# A nanobody against a beta flower domain

The target is a 4-fold beta flower domain-containing protein from Chloroflexota, possibly just one domain of it.

Target sequence: MRGLIDRKGEQIGYFVGDKLYTMDGEYTGRLEGEYIVNLAGERVWRVVGQGVYSLDQSETIGYISGAPLEHDD

Starting nanobody sequence: QVQLVESGGGLVQPGGSLRLSCAASRSIDTNYRMGWYRQAPGKERESVASHFAALFLTYADSVKGRFTISRDNAKNTVYLQMNSLKPEDTAVYYCTTRNLSTDEESWGQGTQVTVSS

Backbone model:
């Protein structure tokens, strides 16, 4: 499973396939294209490579684990 | 800095319900973590519930199944629905925010919840 890691290095969730779960194992969102969406279908964050960003990409939220954080900037 | 104002506390009998509200002074969006803490007399402050980016809901084990955190971004407000209240839930409840970009935290002044017959 791939972890969702925040800026401080804390795992805040995990993916099984495209499905995102809380650390308690509750389904809470999913990858849809290059976006993480919530259960209401609202886009929450954008994924670029392993990086996870705010929707306007002005702020880094965290990354999806398995390798060091990589940015094209 | 975000200013936070809690409301909805009060005196309620065991088994009763209350709904706490926390109004924020500015837009709370996916860049903010919102949460509730509580502090009972003589005890350390403890996390009750948090709502992170409309994706992650966390609850203290002692409140799971009884409390529900939610948010209304149009009203810049976070709610804590408290059901099946017990005397052990008696505390001052604080609303908190954390800005995900800066890690700045803000705290409200608190609202008293008293569960007693």
């Amino acid at each position: 499973m791939r972890g969702l890691i925040d800026r401080k290095g804390e795992q805040i969730g995990y993916f099984v396939g495209d499905k995102l779960y809380t650390m308690d194992g509750e389904y809470t969102g999913r990858l849809e294209g290059e976006y993480i969406v919530n259960l209401a279908g609202e886009r929450v964050w954008r994924v670029v490579g392993q990086g996870v960003y705010s929707l306007d990409q002005s702020e880094t939220i965290g990354y999806i684990s398995g390798a060091p954080l990589e940015h094209d900037d | 800095q975000v200013q936070l104002v809690e409301s909805g506390g009060g005196l309620v009998q065991p088994g009763g319900s209350l709904r706490l509200s926390c109004a924020a002074s500015r837009s709370i969006d996916t860049n903010y973590r919102m949460g509730w803490y509580r502090q009972a007399p003589g005890k350390e402050r403890e996390s009750v519930a948090s709502h992170f980016a409309a994706l992650f809901l966390t609850y203290a084990d002692s409140v799971k199944g009884r409390f529900t955190i939610s948010r209304d971004n149009a009203k810049n407000t976070v709610y804590l629905q408290m059901n099946s209240l017990k005397p052990e839930d008696t505390a001052v409840y604080y609303c908190t925010t954390r800005n995900l970009s800066t890690d700045e935290e803000s705290w409200g002044q608190g609202t008293q919840v008293t569960v007693s017959s």

The site includes target strand residues such as L4, I12, L20, I36, V44, W45 and I61, many of them hydrophobic, and loop residues such as R7, K8, S54 and E59. Residues are numbered sequentially along each chain, without an antibody numbering scheme.

Every structure and outcome here is a computed prediction, and no binding has been measured. Each design is compared with the reference, the best design so far. That is initially the starting nanobody, which has no reliable pose on the target.

## The CDR1 and CDR2 loops

Binder N31, in CDR1, has no dependable contacts to begin with. Is binding lower or higher after N31L?

Prediction: Neither; essentially the same. The pose remains uncertain, so the hydrophobic side chain has no clear partner. The reference stays.

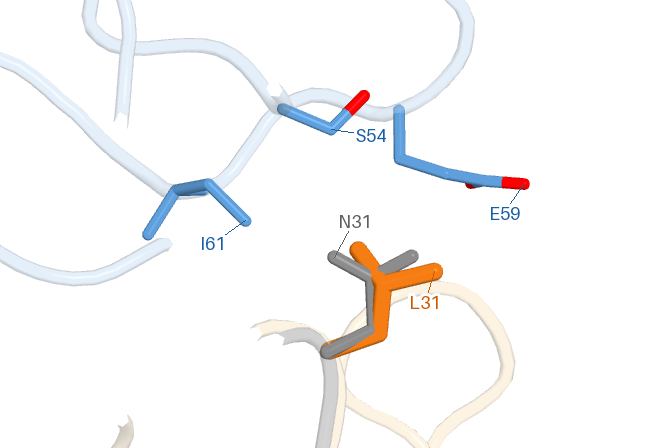
N31L near target S54, E59 and I61, with the old side chain gray, the new one orange and target residues blue. These views use one predicted model apiece and draw its polar contacts as dashes; some don't hold up in repeat predictions, and the text doesn't count them.

Binder F52, in CDR2, likewise has no contacts that can be trusted. How would you describe the impact of F52L on binding?

Prediction: Positive, most likely. A well-defined pose emerges, with L52 against target W45. The smaller leucine may fit beside the tryptophan more easily than a rigid ring does. F52L is carried forward into the reference.

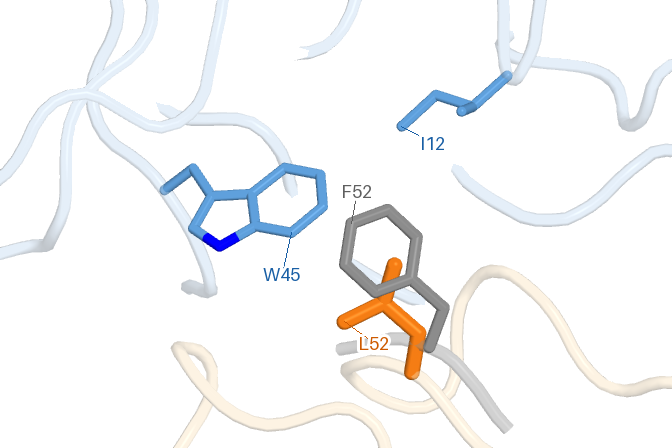
F52L with target I12 and W45.

## CDR2 and the surface around target W45

Binder L55, in CDR2, nestles among target L20, I36, N38, V44 and W45, and makes a backbone hydrogen bond to T28. Binder L100, in CDR3, only grazes target R7. Is L55I/L100F the better binder?

Prediction: No, worse. The pose becomes unreliable. Isoleucine branches closer to the backbone and may fit the leucine's space poorly, but the phenylalanine could also be responsible.

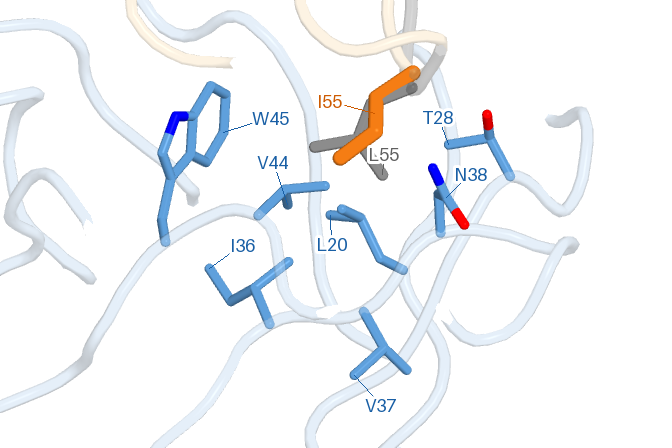
L55I among target L20, T28, I36, V44 and W45.

Binder T30, in CDR1, rests on target V44, hydrogen-bonds to its backbone and makes a backbone hydrogen bond to W45. L55 sits in its largely hydrophobic cluster. What does T30I/L55I do to binding?

Prediction: Decline, and a steep one. No clear pose remains. Isoleucine lacks threonine's hydroxyl, which may explain the bigger drop than with L55I/L100F, though neither design isolates a mutation.

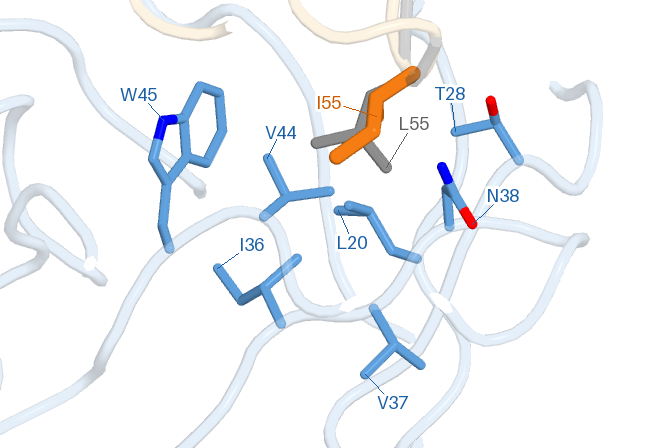
L55I, from T30I/L55I, with target L20, I36, V44 and W45.

Binder L55 lies against target L20, I36 and V44, among others. Does L55G do anything to binding at all?

Prediction: Yes, it weakens it greatly. The model cannot place the binder with confidence. Glycine probably leaves the hydrophobic surface uncovered and loosens the loop.

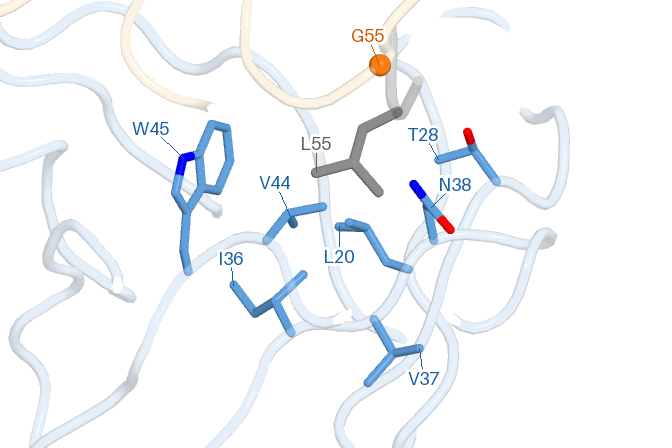
L55G laid onto the reference pose, with target L20, I36, V44 and W45.

Nearby in CDR2, binder A53 touches target V44 and W45. Does A53R make the binder stickier?

Prediction: No, less sticky. The pose turns uncertain. A long, charged side chain is probably hard to accommodate where a methyl group meets two hydrophobic residues.

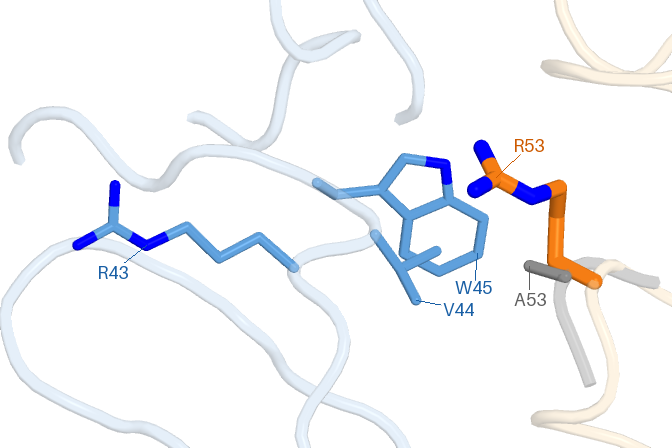
A53R beside target R43, V44 and W45.

Back at binder L55, the leucine is surrounded by target L20, I36, N38, V44 and W45. Is binding lower or higher after L55Y?

Prediction: Much lower, with no dependable pose. Tyrosine may be too bulky. Taken with the glycine result, this suggests a space suited to leucine's size and shape.

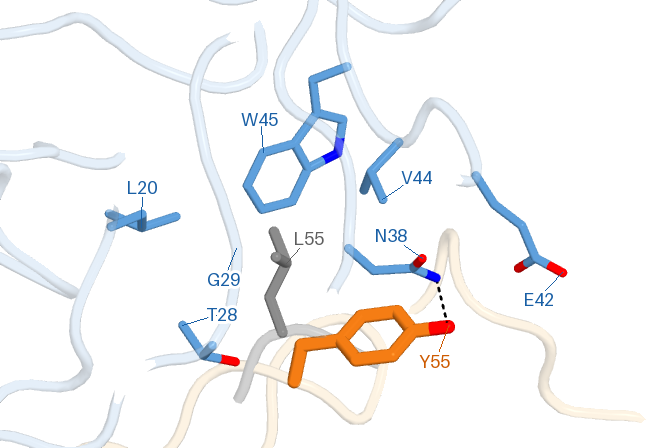
L55Y with target L20, T28, N38, V44 and W45.

## The loops facing target N38, R7 and E59

Binder A54, in CDR2, touches target N38. Binder S101, in CDR3, lies against target E59, hydrogen-bonds to it and makes a backbone hydrogen bond to R7. How would you describe the impact of A54T/S101Q?

Prediction: Negative, most likely. The binder loses its defined placement. Both mutations enlarge small residues at the interface, so either might cause crowding.

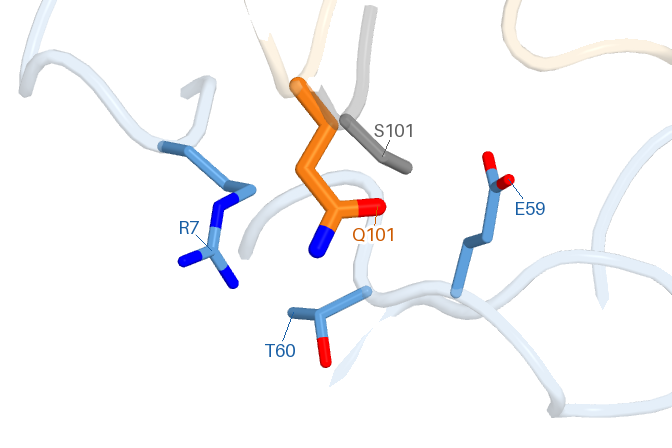
S101Q near target R7, E59 and T60.

Binder A53 meets target V44 and W45, while S101 links target R7 and E59. Is A53P/S101E the better binder?

Prediction: No, far worse, and the pose is no longer trustworthy. Proline may distort CDR2, and glutamate would put a negative charge beside target E59. Their effects cannot be separated.

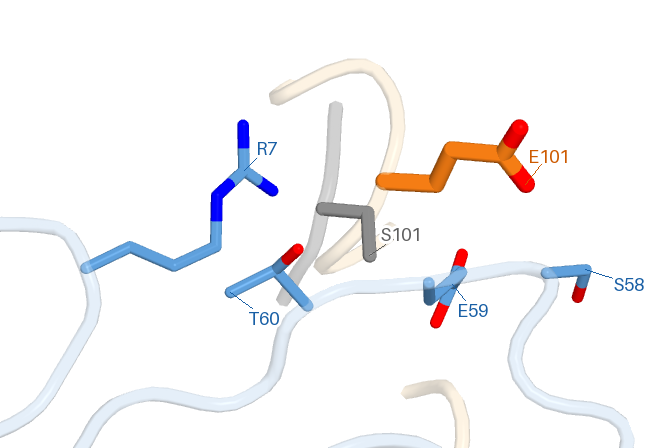
S101E near target R7, S58, E59 and T60.

Binder N31 hydrogen-bonds to target E59 in the reference, and binder D103, in CDR3, forms a salt bridge with target R7. What does N31R/D103N do to binding?

Prediction: Improvement, and a large one. R31 forms a salt bridge with target E59 and lies along S54 and I61. N103 gives up the R7 salt bridge and rests on target K8, while binder R98 gains a salt bridge with target D6. The new charge pairs plausibly outweigh the lost one, though this design cannot divide the credit. Both mutations join F52L in the reference.

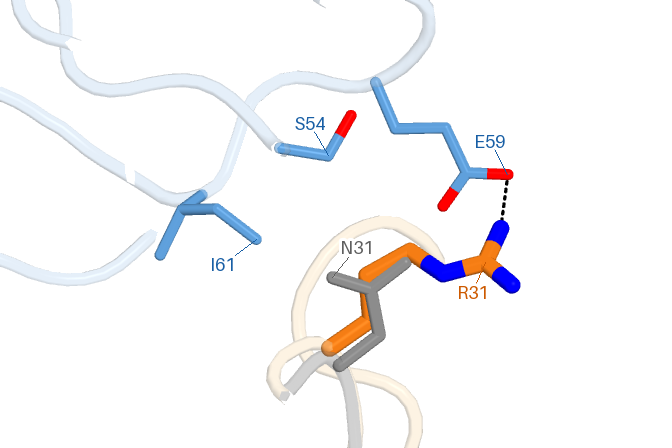
N31R with target S54, E59 and I61.

## The hydrophobic patch and its charged rim

Binder F56, in CDR2, covers target L4, I12, G13, L20, T22 and W45. Does F56L do anything to binding at all?

Prediction: Yes, it weakens it sharply. No convincing pose survives. Leucine is still hydrophobic, but probably cannot span the patch as the broad ring does.

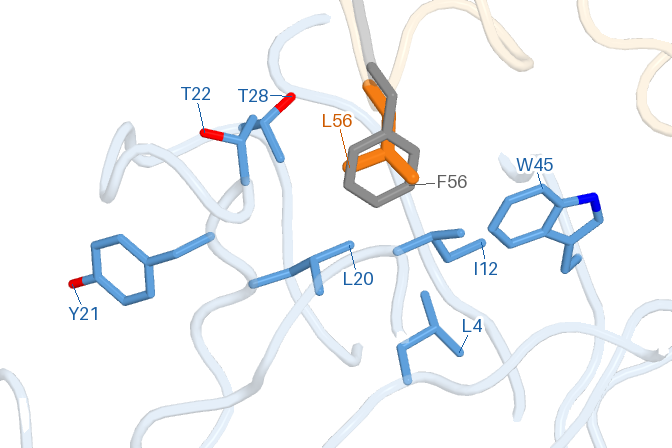
F56L among target L4, I12, L20, T22 and W45.

Binder S101 still hydrogen-bonds to target R7 and E59. Does S101K make the binder stickier?

Prediction: No, much less sticky. The pose becomes doubtful, although lysine could in principle pair with E59. Designs with glutamine, glutamate or lysine here all fare worse, which points to size more than charge, though only lysine is tested alone.

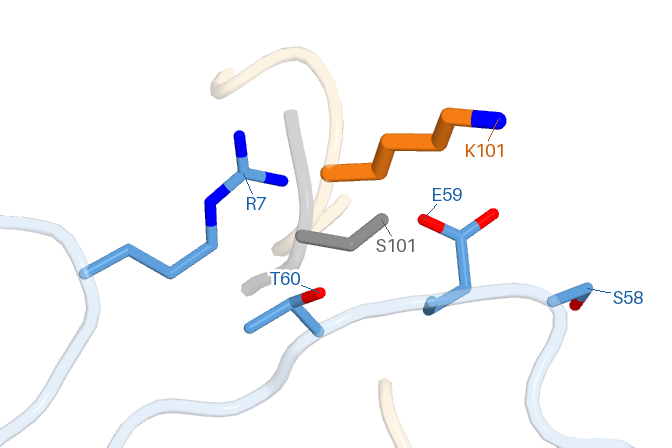
S101K near target R7, S58, E59 and T60.

Binder N99, in CDR3, makes only glancing contact with target E59. Is binding lower or higher after N99R?

Prediction: Higher. R99 forms a second salt bridge with E59, while binder R31 loses contact with target I61. Arginine's reach and charge probably account for the gain. N99R is added to the reference.

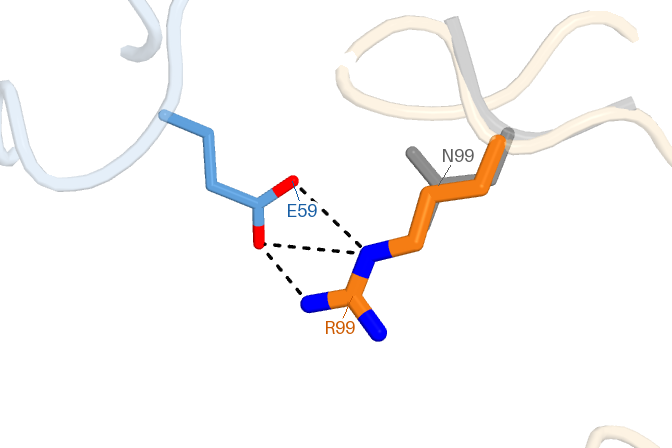
N99R with target E59.

In this reference, binder L100 sits against target I61. How would you describe the impact of L100N?

Prediction: Strongly negative, most likely. N100 only brushes target R7 and I61. Binder F56 also loses target L20, and binder R98 loses its salt bridge with target D6. A polar amide is a poor partner for isoleucine, and the wider losses suggest that L100 helps seat the whole binder.

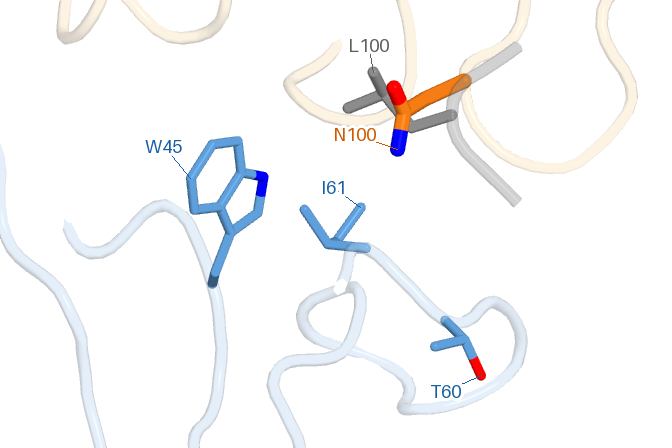
L100N near target W45, T60 and I61.

Binder R31 lies along target S54 and E59 and pairs with the charge of E59. Is R31Q the better binder?

Prediction: No, far worse. Q31 still touches both residues, but the salt bridge is gone. The positive charge therefore seems to be what matters, and R31 probably supplies much of the earlier gain from N31R/D103N.

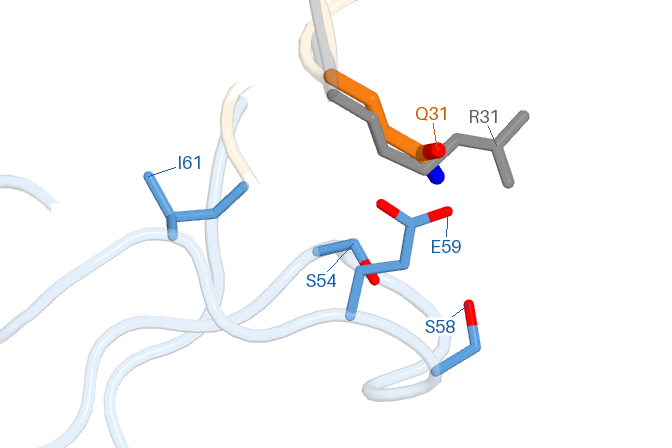
R31Q with target S54, S58, E59 and I61.

Together, binder L55 and F56 cover the target from L4 and I12 across to I36, V44 and W45. What does L55N/F56S do to binding?

Prediction: Decline, a severe one. The binder has no settled pose. Two polar side chains are unlikely to replace so much hydrophobic packing, in keeping with the single mutations at both positions.

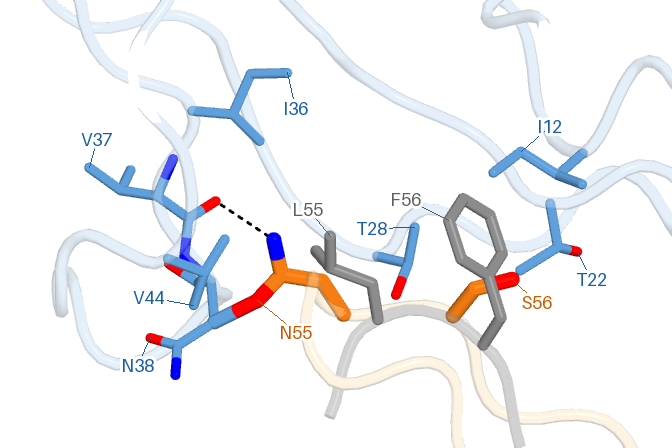
L55N/F56S with target I12, T22, T28, I36, N38 and V44.

Binder R99 holds a salt bridge to target E59. Does R99Q do anything to binding at all?

Prediction: Yes, it weakens it. Q99 still reaches E59, but with a neutral hydrogen bond. As with asparagine here, a polar amide appears to offer less than a positive charge.

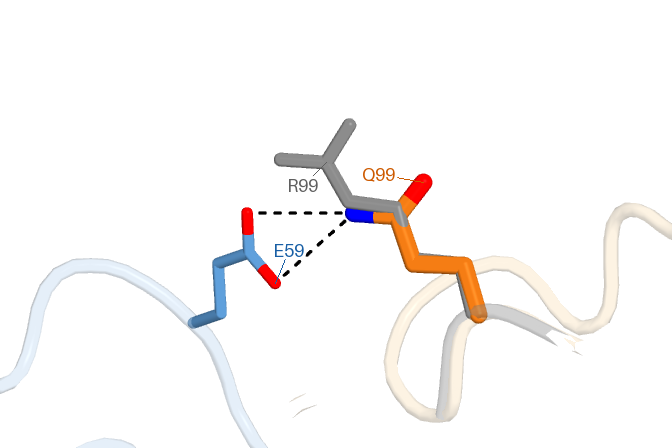
R99Q with target E59.

Binder L52 leans on target W45, and binder L100 on target I61. Does L52E/L100I make the binder stickier?

Prediction: No, much less sticky, and the pose cannot be trusted. Glutamate brings charge to a hydrophobic contact, while isoleucine changes the shape presented to I61. Either or both could be the cause.

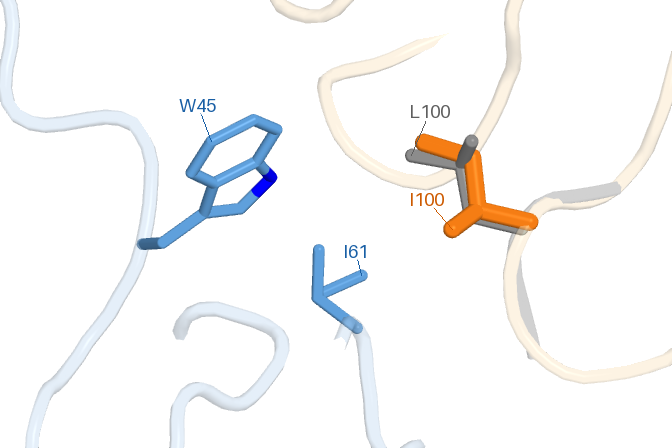
L100I laid onto the reference pose, with target W45 and I61.

Binder T30 hydrogen-bonds to target V44 and W45, and binder R99 pairs with target E59. Is binding lower or higher after T30P/R99N?

Prediction: Much lower. P30 still touches V44 but makes neither hydrogen bond, and N99 has no stable contact. Binder R31 also loses target S54, and binder L55 no longer packs against target T28. Undoing N99R should cost something, and proline, with no hydroxyl or backbone NH, probably adds to the loss.

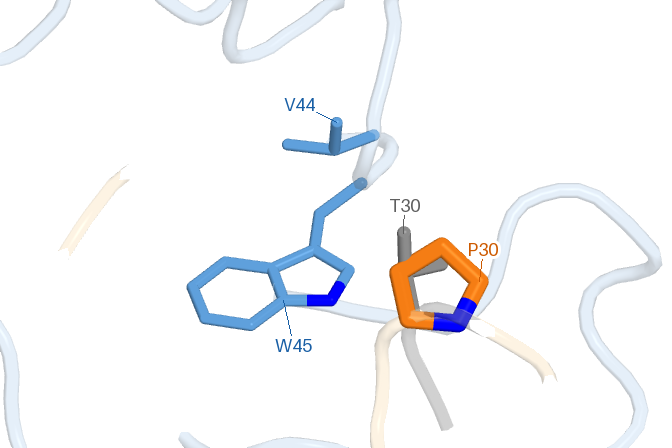
T30P beside target V44 and W45.

## What the target wants from a binder

The best design overall carries N31R/F52L/N99R/D103N. It has a well-defined modelled interface and is predicted to bind far better than the starting nanobody.

Final sequence: QVQLVESGGGLVQPGGSLRLSCAASRSIDTRYRMGWYRQAPGKERESVASHLAALFLTYADSVKGRFTISRDNAKNTVYLQMNSLKPEDTAVYYCTTRRLSTNEESWGQGTQVTVSS

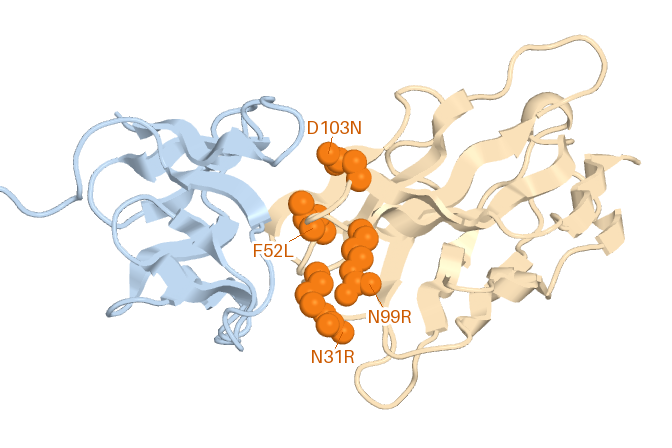
The final complex, with the target pale blue, the binder pale orange and side chains that differ from the start as orange spheres.

The predictions favor a closely fitted hydrophobic CDR2 over the strands around target W45: leucine at binder positions 52 and 55, a small alanine at 53 and phenylalanine at 56. In CDR3, they favor leucine at 100 against target I61. Being hydrophobic is not enough, since L55Y and F56L both fare far worse.

At the rim, they favor arginines at binder positions 31 and 99, both paired with target E59, and a small serine at 101 that hydrogen-bonds to E59 and, through the backbone, to R7. Binder T30 ties CDR1 to target V44 and W45, though it is only ever changed alongside another residue. Binder R98 pairs with target D6 despite the like charge of K8 nearby, and N103 rests on K8, but neither contribution is tested alone.

The predictions argue against polar or charged residues on the hydrophobic patch, resizing binder positions 55 and 56, long side chains at 53 or 101, and neutralizing either arginine that faces target E59.